The target is 2-C-methyl-D-erythritol 4-phosphate cytidylyltransferase from Candidatus Marinimicrobia.

Target sequence: MSVSAVIVAAGNSKRMNDGVDKLAVELSGKPLLAWTISRFESTEIIDEIIVVTREDEVEKVKEMTKSEGFRKVSSIVKGGAFRQESTQNGLNATSNDSTVVLVHDGARPLVRTSDIKRIVESAEENGAALLALPSKESVKEVQDGRVTKTLPRESIWLAQTPQGFRKELLQKALSAAEKEGYIGTDEASLVERIGEEVAVIEGHSSNIKVTISSDIGIVRSLLEGEEESA

Starting minibinder: MDLPDDFDAEEREIARSMIRRYLRRIGASLDEVEIIARVIDVGDHRVIIVYAPGADLGVVYDLTDDDYQQARYAPVSDYLPQ

Folding the sequences together gives this model.
């Protein structure tokens, strides 16, 4: 069994409200993206890392991986306009020996190595798995600015990454979506669409995806807390 | 295909990918159907929408969301309410 992690970092980070490139923001002397990669680098069950980034960032990321001493990063490839295209490009760059592939958001620098391992094990056993959190808030269906229904939150989970798959299953799901012009919100949704089940592993609330500027401050504080406890 | 002048270079690449996927979804080519691509503001969000005239659904991409958001299919009337 060979495990590849595809880290997707090719999004429109320049469109953040204040124009800040969130993946390049330094946290304790390292870019946010470097923290994300380091979580996979330090996870023993991961054999290789593919970083999918914007074409104009490929060389900068190469320099960063050398500077950080990452030995598992085997390829840094350009992404596409959509997440699905970036995931496909990352999958294409995985080793021919790879049998399990994880897909992870580059903007999630605090994923726990124990959770990465749990996703790998579940993906191998079940075919597909993702990290998720059960909703802790009442969930409302809304139309035209008004609540139409309160949904049963006990069955509603908020997806995170990594999401893990047997490689052939993920390729099949991507191919089907491409043929149909389907656009999913994540890789698990593509696997669901071809009729395959996705196992749920409860993640951790600290596995924050940096989406707005205020998330950076939260992640910095959490990371500093980890370093002081180490 | 020429896009309106108010698209920047990155937005043009996104829109071209959206058009390609939309055409696959509806089973058509540019020879067979007119496709409209627009950049619009919806509240505080800047959005690309791609659709065929008269279609119920279009492809929408939220440019303001810096979370590497996916394009999605949505009712055209939610974005262009006439």
């Amino acid at each position: 069994m060979s495990v590849s992690a595809v880290i997707v970092a090719a999004g429109n980070s320049k469109r953040m409200n204040d124009g800040v490139d969130k993946l390049a923001v330094e946290l304790s002397g390292k870019p946010l993206l470097a923290w994300t990669i380091s979580r996979f680098e330090s996870t023993e069950i991961i054999d290789e890392i593919i970083v999918v980034t914007r074409e104009d960032e490929v060389e900068k990321v190469k320099e960063m991986t050398k500077s950080e001493g990452f030995r598992k990063v085997s390829s840094i490839v350009k992404g596409g306009a959509f997440r699905q295209e970036s995931t496909q490009n990352g999958l294409n760059a995985t080793s021919n020996d790879s049998t399990v592939v994880l897909v992870h958001d580059g903007a999630r620098p605090l994923v726990r190595t124990s959770d990465i391992k749990r996703i790998v094990e579940s993906a191998e056993e079940n075919g597909a798995a993702l990290l998720a959190l059960p909703s802790k808030e009442s969930v409302k269906e809304v139309q035209d600015g008004r609540v139409t229904k309160t949904l049963p939150r006990e069955s509603i989970w908020l997806a995170q990454t990594p999401q893990g798959f047997r490689k052939e299953l993920l390729q099949k799901a991507l191919s089907a979506a491409e043929k149909e012009g389907y656009i999913g919100t994540d890789e698990a949704s593509l696997v669901e669409r071809i009729g395959e089940e996705v196992a749920v592993i409860e993640g951790h609330s600290s596995n924050i995806k940096v989406t707005i500027s205020s998330d950076i401050g939260i992640v910095r504080s959490l990371l500093e807390g980890e370093e002081e406890s180490a | 295909m020429d896009l309106p002048d108010d698209f920047d270079a990155e937005e043009r690449e996104i829109a071209r990918s959206m058009i390609r996927r939309y055409l696959r979804r509806i089973g058509a080519s540019l020879d067979e159907v007119e496709i409209i691509a627009r950049v619009i503001d919806v509240g505080d969000h800047r959005v690309i929408i791609v659709y065929a005239p008269g279609a119920d659904l279009g492809v929408v991409y939220d440019l303001t969301d810096d979370d590497y958001q996916q394009a999605r299919y949505a009712p055209v009337s939610d974005y262009l309410p006439q």

All structures and binding outcomes here are computed predictions, and none has been measured in an assay.

The Q70R variant is predicted to bind tighter than the starting design. Binder Gln70, in a loop, has no steady contact with the target, whereas Arg70 hydrogen-bonds to the backbone of target Gly11. The longer side chain may help secure the loop in this pose, although binder Asp66 stops touching target Thr211. This variant becomes the reference, the design on which the next replacement is made and judged.

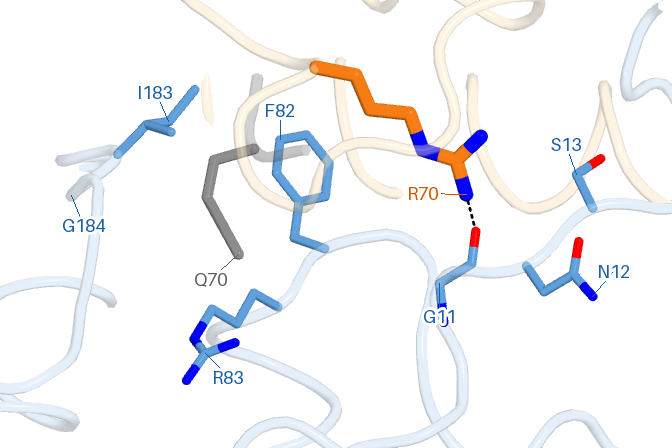
Q70R near target Gly11, Asn12 and Phe82, with the old side chain in gray, the new one in orange and target residues in blue. Each close-up shows one of several predicted models, with close polar atoms joined by dashes; the text goes by what most predictions agree on, which may be fewer bonds.

Given R70G, the variant is expected to fall far short of the reference in binding. The side chain that reached target Gly11 is gone, and the binder can no longer be placed with confidence, so there are no new contacts to interpret. Glycine may leave the loop too flexible. Arg70 stays.

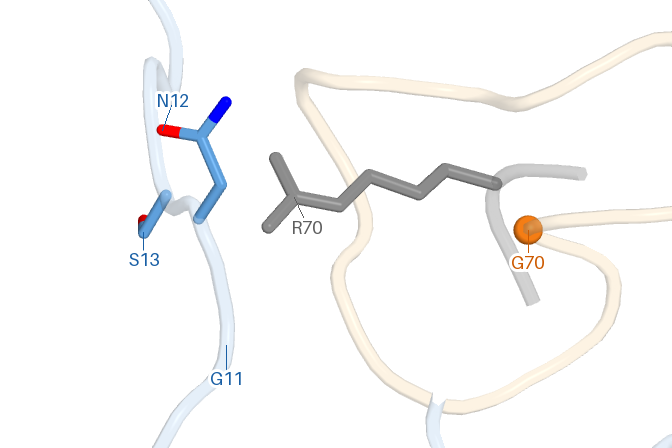
R70G beside target Gly11, Asn12 and Ser13.

For predicted binding, Y68D is highly beneficial. Binder Tyr68, in the same loop, rests against target Arg83, Asp105 and Lys209. Asp68 instead forms a salt bridge with Lys209, despite lying near the like charge of Asp105. The pose also shifts: binder Glu10 pairs with target Arg54, and binder Arg21 leaves target Glu85 and reaches Ala177 and Gly181, while binder Met18 and Tyr61 lose contacts with target Phe82 and Ala81, respectively. The gain may come from the new charge pair, the new seating or both. The variant becomes the reference.

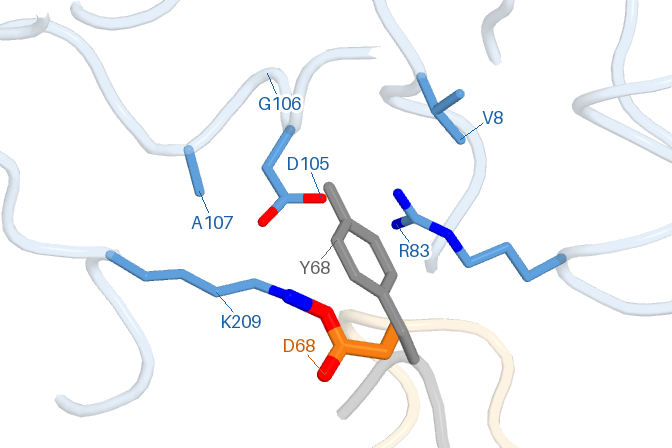
Y68D among target Arg83, Asp105 and Lys209.

Against this reference, the L63F variant is modelled to bind more weakly. Binder Leu63, a loop residue, only grazes target Arg15, and Phe63 does no more against target Asn12. Nearby, binder Asp65 and Asp66 lose their packing with target Met16 and Asn12, respectively. The ring seems to disturb the loop without finding a surface of its own, and Leu63 is kept.

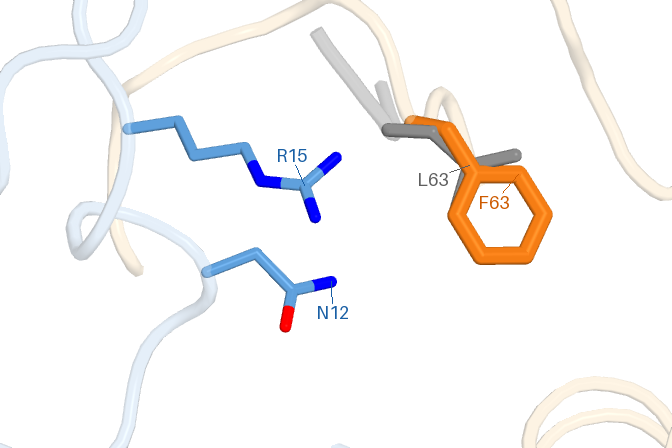
L63F near target Asn12 and Arg15.

With Y22F, the variant is expected to bind about as well as the reference. Neither ring at this position in the binder's first helix makes a lasting target contact, which probably explains why the hydroxyl is dispensable. The reference is unchanged.

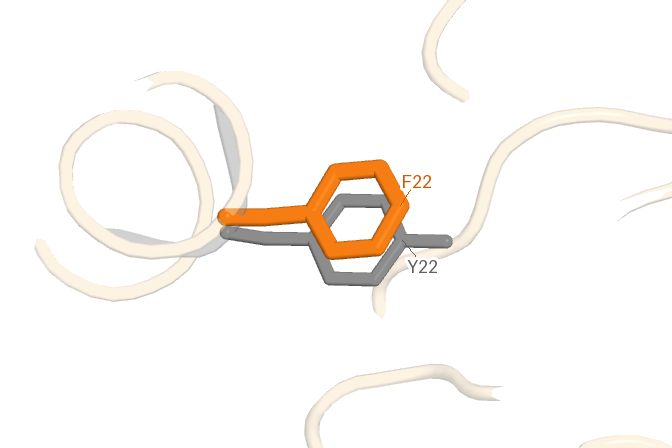
Y22F, with no target residue close enough to be drawn.

D67E is detrimental to predicted binding. In the binder loop, Asp67 forms a salt bridge with target Lys22, while Glu67 loses it and merely brushes target Thr211. Binder Glu10 also loses its bridges to target Arg15 and Arg54. The charge is conserved, but in this setting the extra methylene appears to cost pairings that new contacts elsewhere do not repay. Asp67 remains.

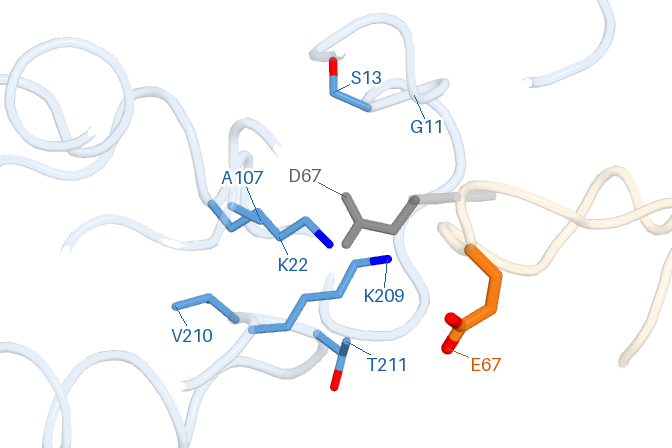
D67E near target Lys22, Lys209 and Thr211.

The D66F variant has weaker predicted binding than the reference. Binder Asp66 lies against target Asn12 and pairs with Arg15, whereas Phe66 settles against target Met16 and Lys22. Its loop neighbor Asp67 loses the salt bridge to that lysine. Hydrophobic packing looks like a poor exchange for charge pairs along this basic stretch of the target, and the replacement is dropped.

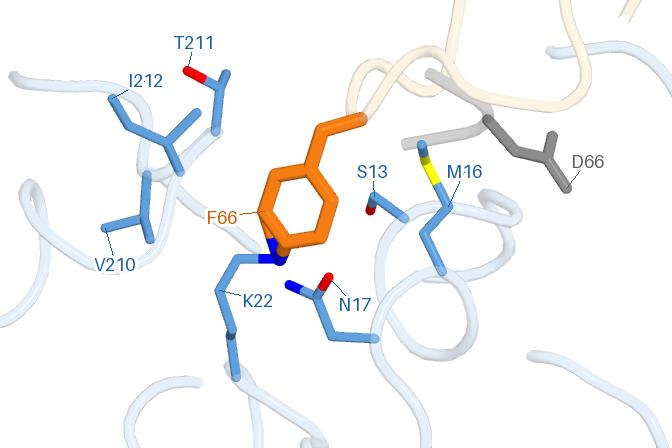
D66F near target Met16, Lys22 and Thr211, with the old binder laid onto the new pose.

Given R21Y, the variant is expected to surpass the reference in binding. From the first helix, binder Arg21 lies against target Phe82, Glu178, Gly181 and Ile183, forms a salt bridge with Glu178, and hydrogen-bonds to the backbone of Ala177 and Tyr182. Tyr21 gives up those polar links but keeps the packing and extends it to target Tyr182. A broad ring plausibly suits this partly hydrophobic patch better than a flexible, charged chain. Other gains may contribute: binder Met18 returns to target Phe82, binder Glu13 pairs with target Lys78, and binder Arg24 meets target Lys179. This is the new reference.

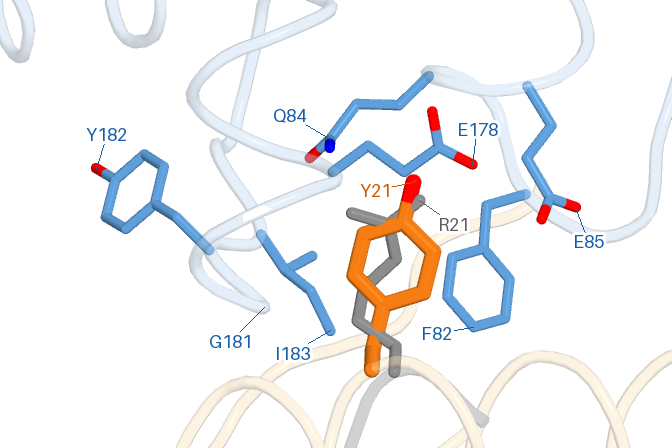
R21Y against target Phe82, Glu178, Gly181, Tyr182 and Ile183.

Made on the reference carrying Tyr21, D67E is roughly neutral for predicted binding. This time Glu67 keeps the salt bridge to target Lys22, and it touches target Thr211 where Asp67 touched Ser13. Together, the two D67E variants suggest that keeping the bridge matters more than which acid supplies it. The reference retains Asp67.

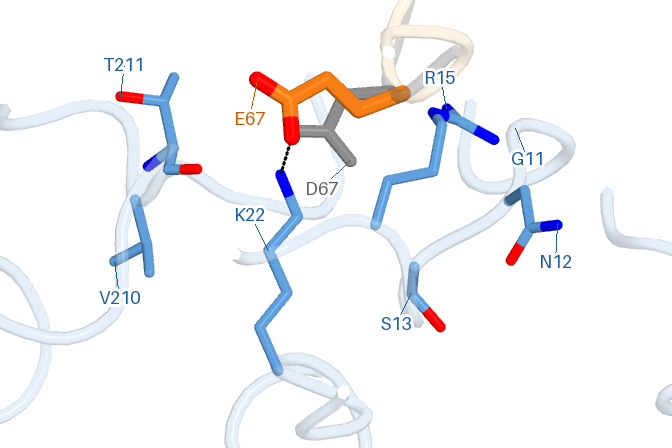
D67E near target Ser13, Lys22 and Thr211.

The R24A variant and the reference are computed to bind about equally. Binder Arg24, on the first helix, holds target Glu178 through a salt bridge and a hydrogen bond to its backbone, and leans on Lys179. Ala24 only skims that segment. Binder Arg20 picks up a bridge to Glu178, which may cushion the loss. The replacement is not carried forward.

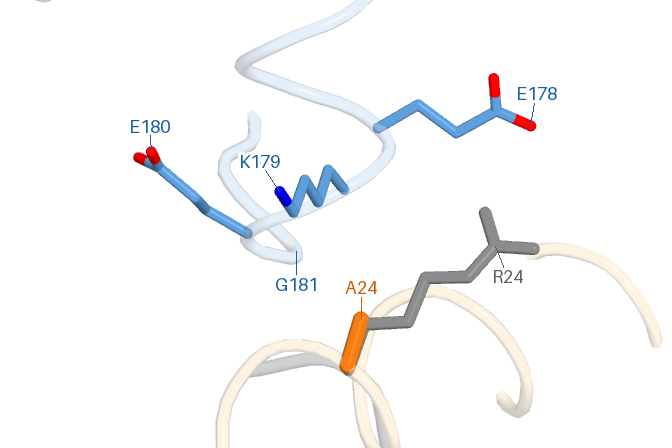
R24A beside target Glu178, Lys179, Glu180 and Gly181.

With E13D, binding is expected to roughly match the reference. Binder Glu13 reaches from the first helix to pair with target Lys78, while the shorter Asp13 makes only glancing contact with target Ala81. That salt bridge apparently contributes little. Glu13 is kept.

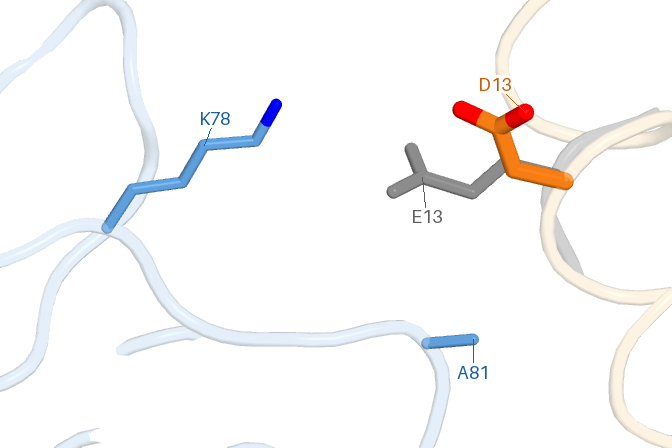
E13D near target Lys78 and Ala81.

R70Q, which restores the starting residue, is about neutral for modelled binding. In the current reference, binder Arg70 no longer bonds to target Gly11 and sits near the like charge of target Lys209. Gln70 rests on target Thr185 and hydrogen-bonds to its backbone. Arginine's earlier advantage thus seems to have depended on surroundings that have since changed. With no clear gain from reverting, Arg70 stays.

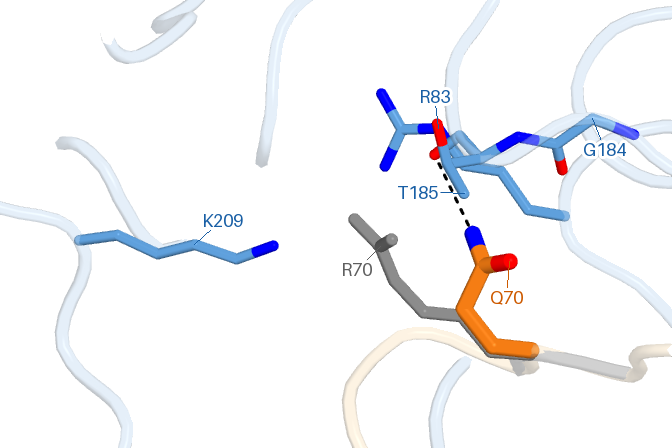
R70Q near target Arg83, Thr185 and Lys209.

The Q69P variant is predicted to bind less tightly than the reference. Binder Gln69 ties the loop into the target, hydrogen-bonding to Ser86 and the backbones of Ala10 and Gly80 while nestling against Ala10, Gly11, Phe82 and Arg83. Its own backbone also bonds to that of target Arg83. Pro69 touches only target Thr185, and binder Glu10 and Asp66 lose their bridges to target Arg15. Proline has neither a side-chain amide nor a backbone NH, and it restricts the loop's shape, so it probably cannot support this network. Gln69 is retained.

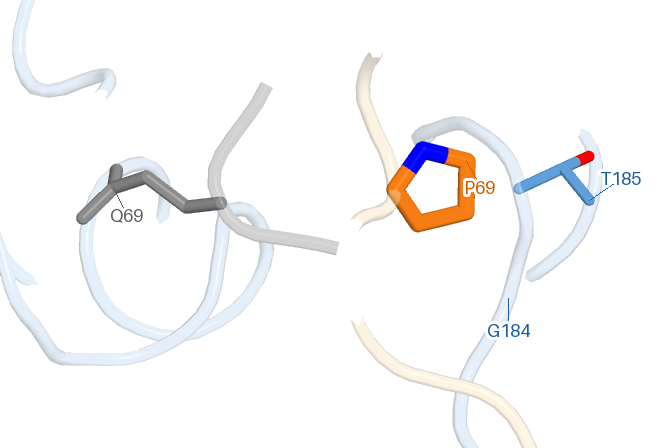
Q69P near target Gly184 and Thr185, with the old binder laid onto the new pose.

Given E13W, the variant is expected to be about level with the reference in binding. Binder Trp13 trades the salt bridge with target Lys78 for packing along Lys78, Gly79, Gly80 and Ala81. Since a short acid and a large aromatic both do about as well as glutamate, the position appears tolerant. The reference stands.

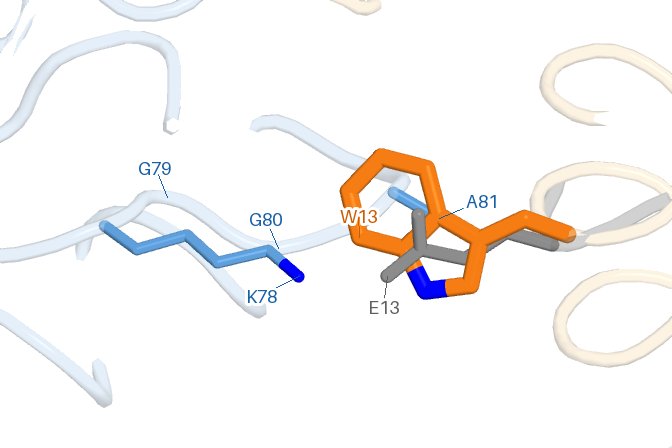
E13W along target Lys78, Gly79, Gly80 and Ala81.

M18Q makes little difference to predicted binding. Binder Met18, on the first helix, sits against target Phe82, and Gln18 does the same. Similar length may be enough to preserve the contact despite the added polarity. Met18 remains.

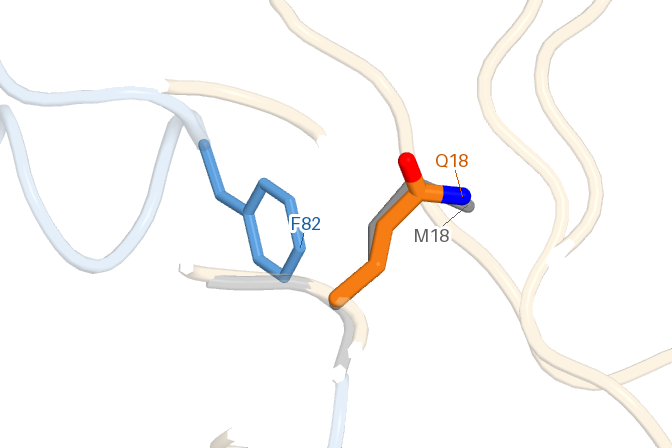
M18Q beside target Phe82.

The R25Q variant is modelled to bind much like the reference. Arg25 and Gln25 both touch target Gly181 from the binder's first helix, suggesting that this contact needs no positive charge. The replacement is not adopted.

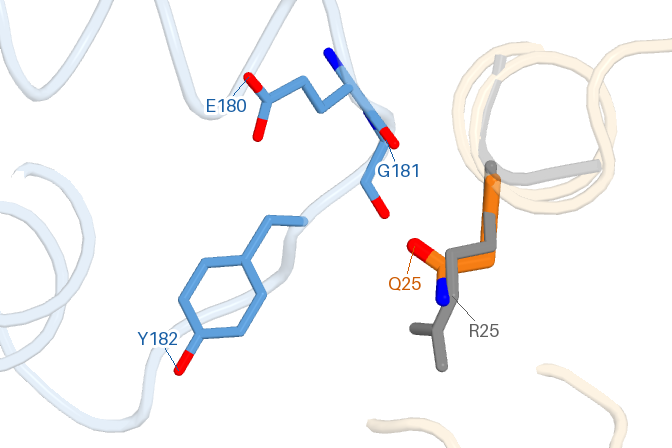
R25Q near target Glu180, Gly181 and Tyr182.

The best design overall is R21Y+Y68D+Q70R. It is predicted to bind far better than the starting design, and its interface is modelled with confidence.

Final sequence: MDLPDDFDAEEREIARSMIRYYLRRIGASLDEVEIIARVIDVGDHRVIIVYAPGADLGVVYDLTDDDDQRARYAPVSDYLPQ

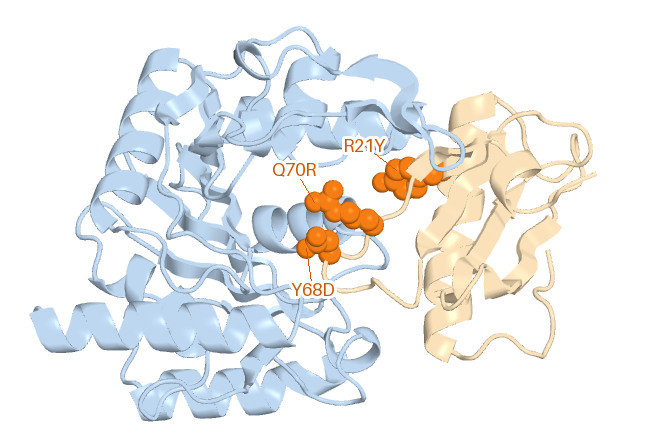
The final complex, with the target in pale blue, the binder in pale orange and the side chains of R21Y+Y68D+Q70R as orange spheres.

Against this target, the predictions favor a binder with an acidic loop facing the basic residues and a helix covering the patch around target Phe82 and Ile183. In the loop, they favor Asp68 against target Lys209, the replacement with the largest gain, along with an acid at 67 that reaches target Lys22 and Asp66 beside target Asn12 and Arg15. Binder Gln69 supplies hydrogen bonds, mostly to the target's backbone. On the helix, tyrosine is preferred to arginine at 21, and binder Met18, Tyr61, Ala71 and Tyr73 pack around the same patch. The last three are never varied, nor is binder Glu10, which pairs with target Arg15 and Arg54, so their value is inferred from contacts alone.

Binder positions 13, 18, 22, 24 and 25 tolerate the replacements tried, and position 70 takes arginine or glutamine in the final setting. The predictions disfavor glycine at 70, proline at 69, phenylalanine at 63 or 66, and changes that pull the binder loop's acid away from target Lys22.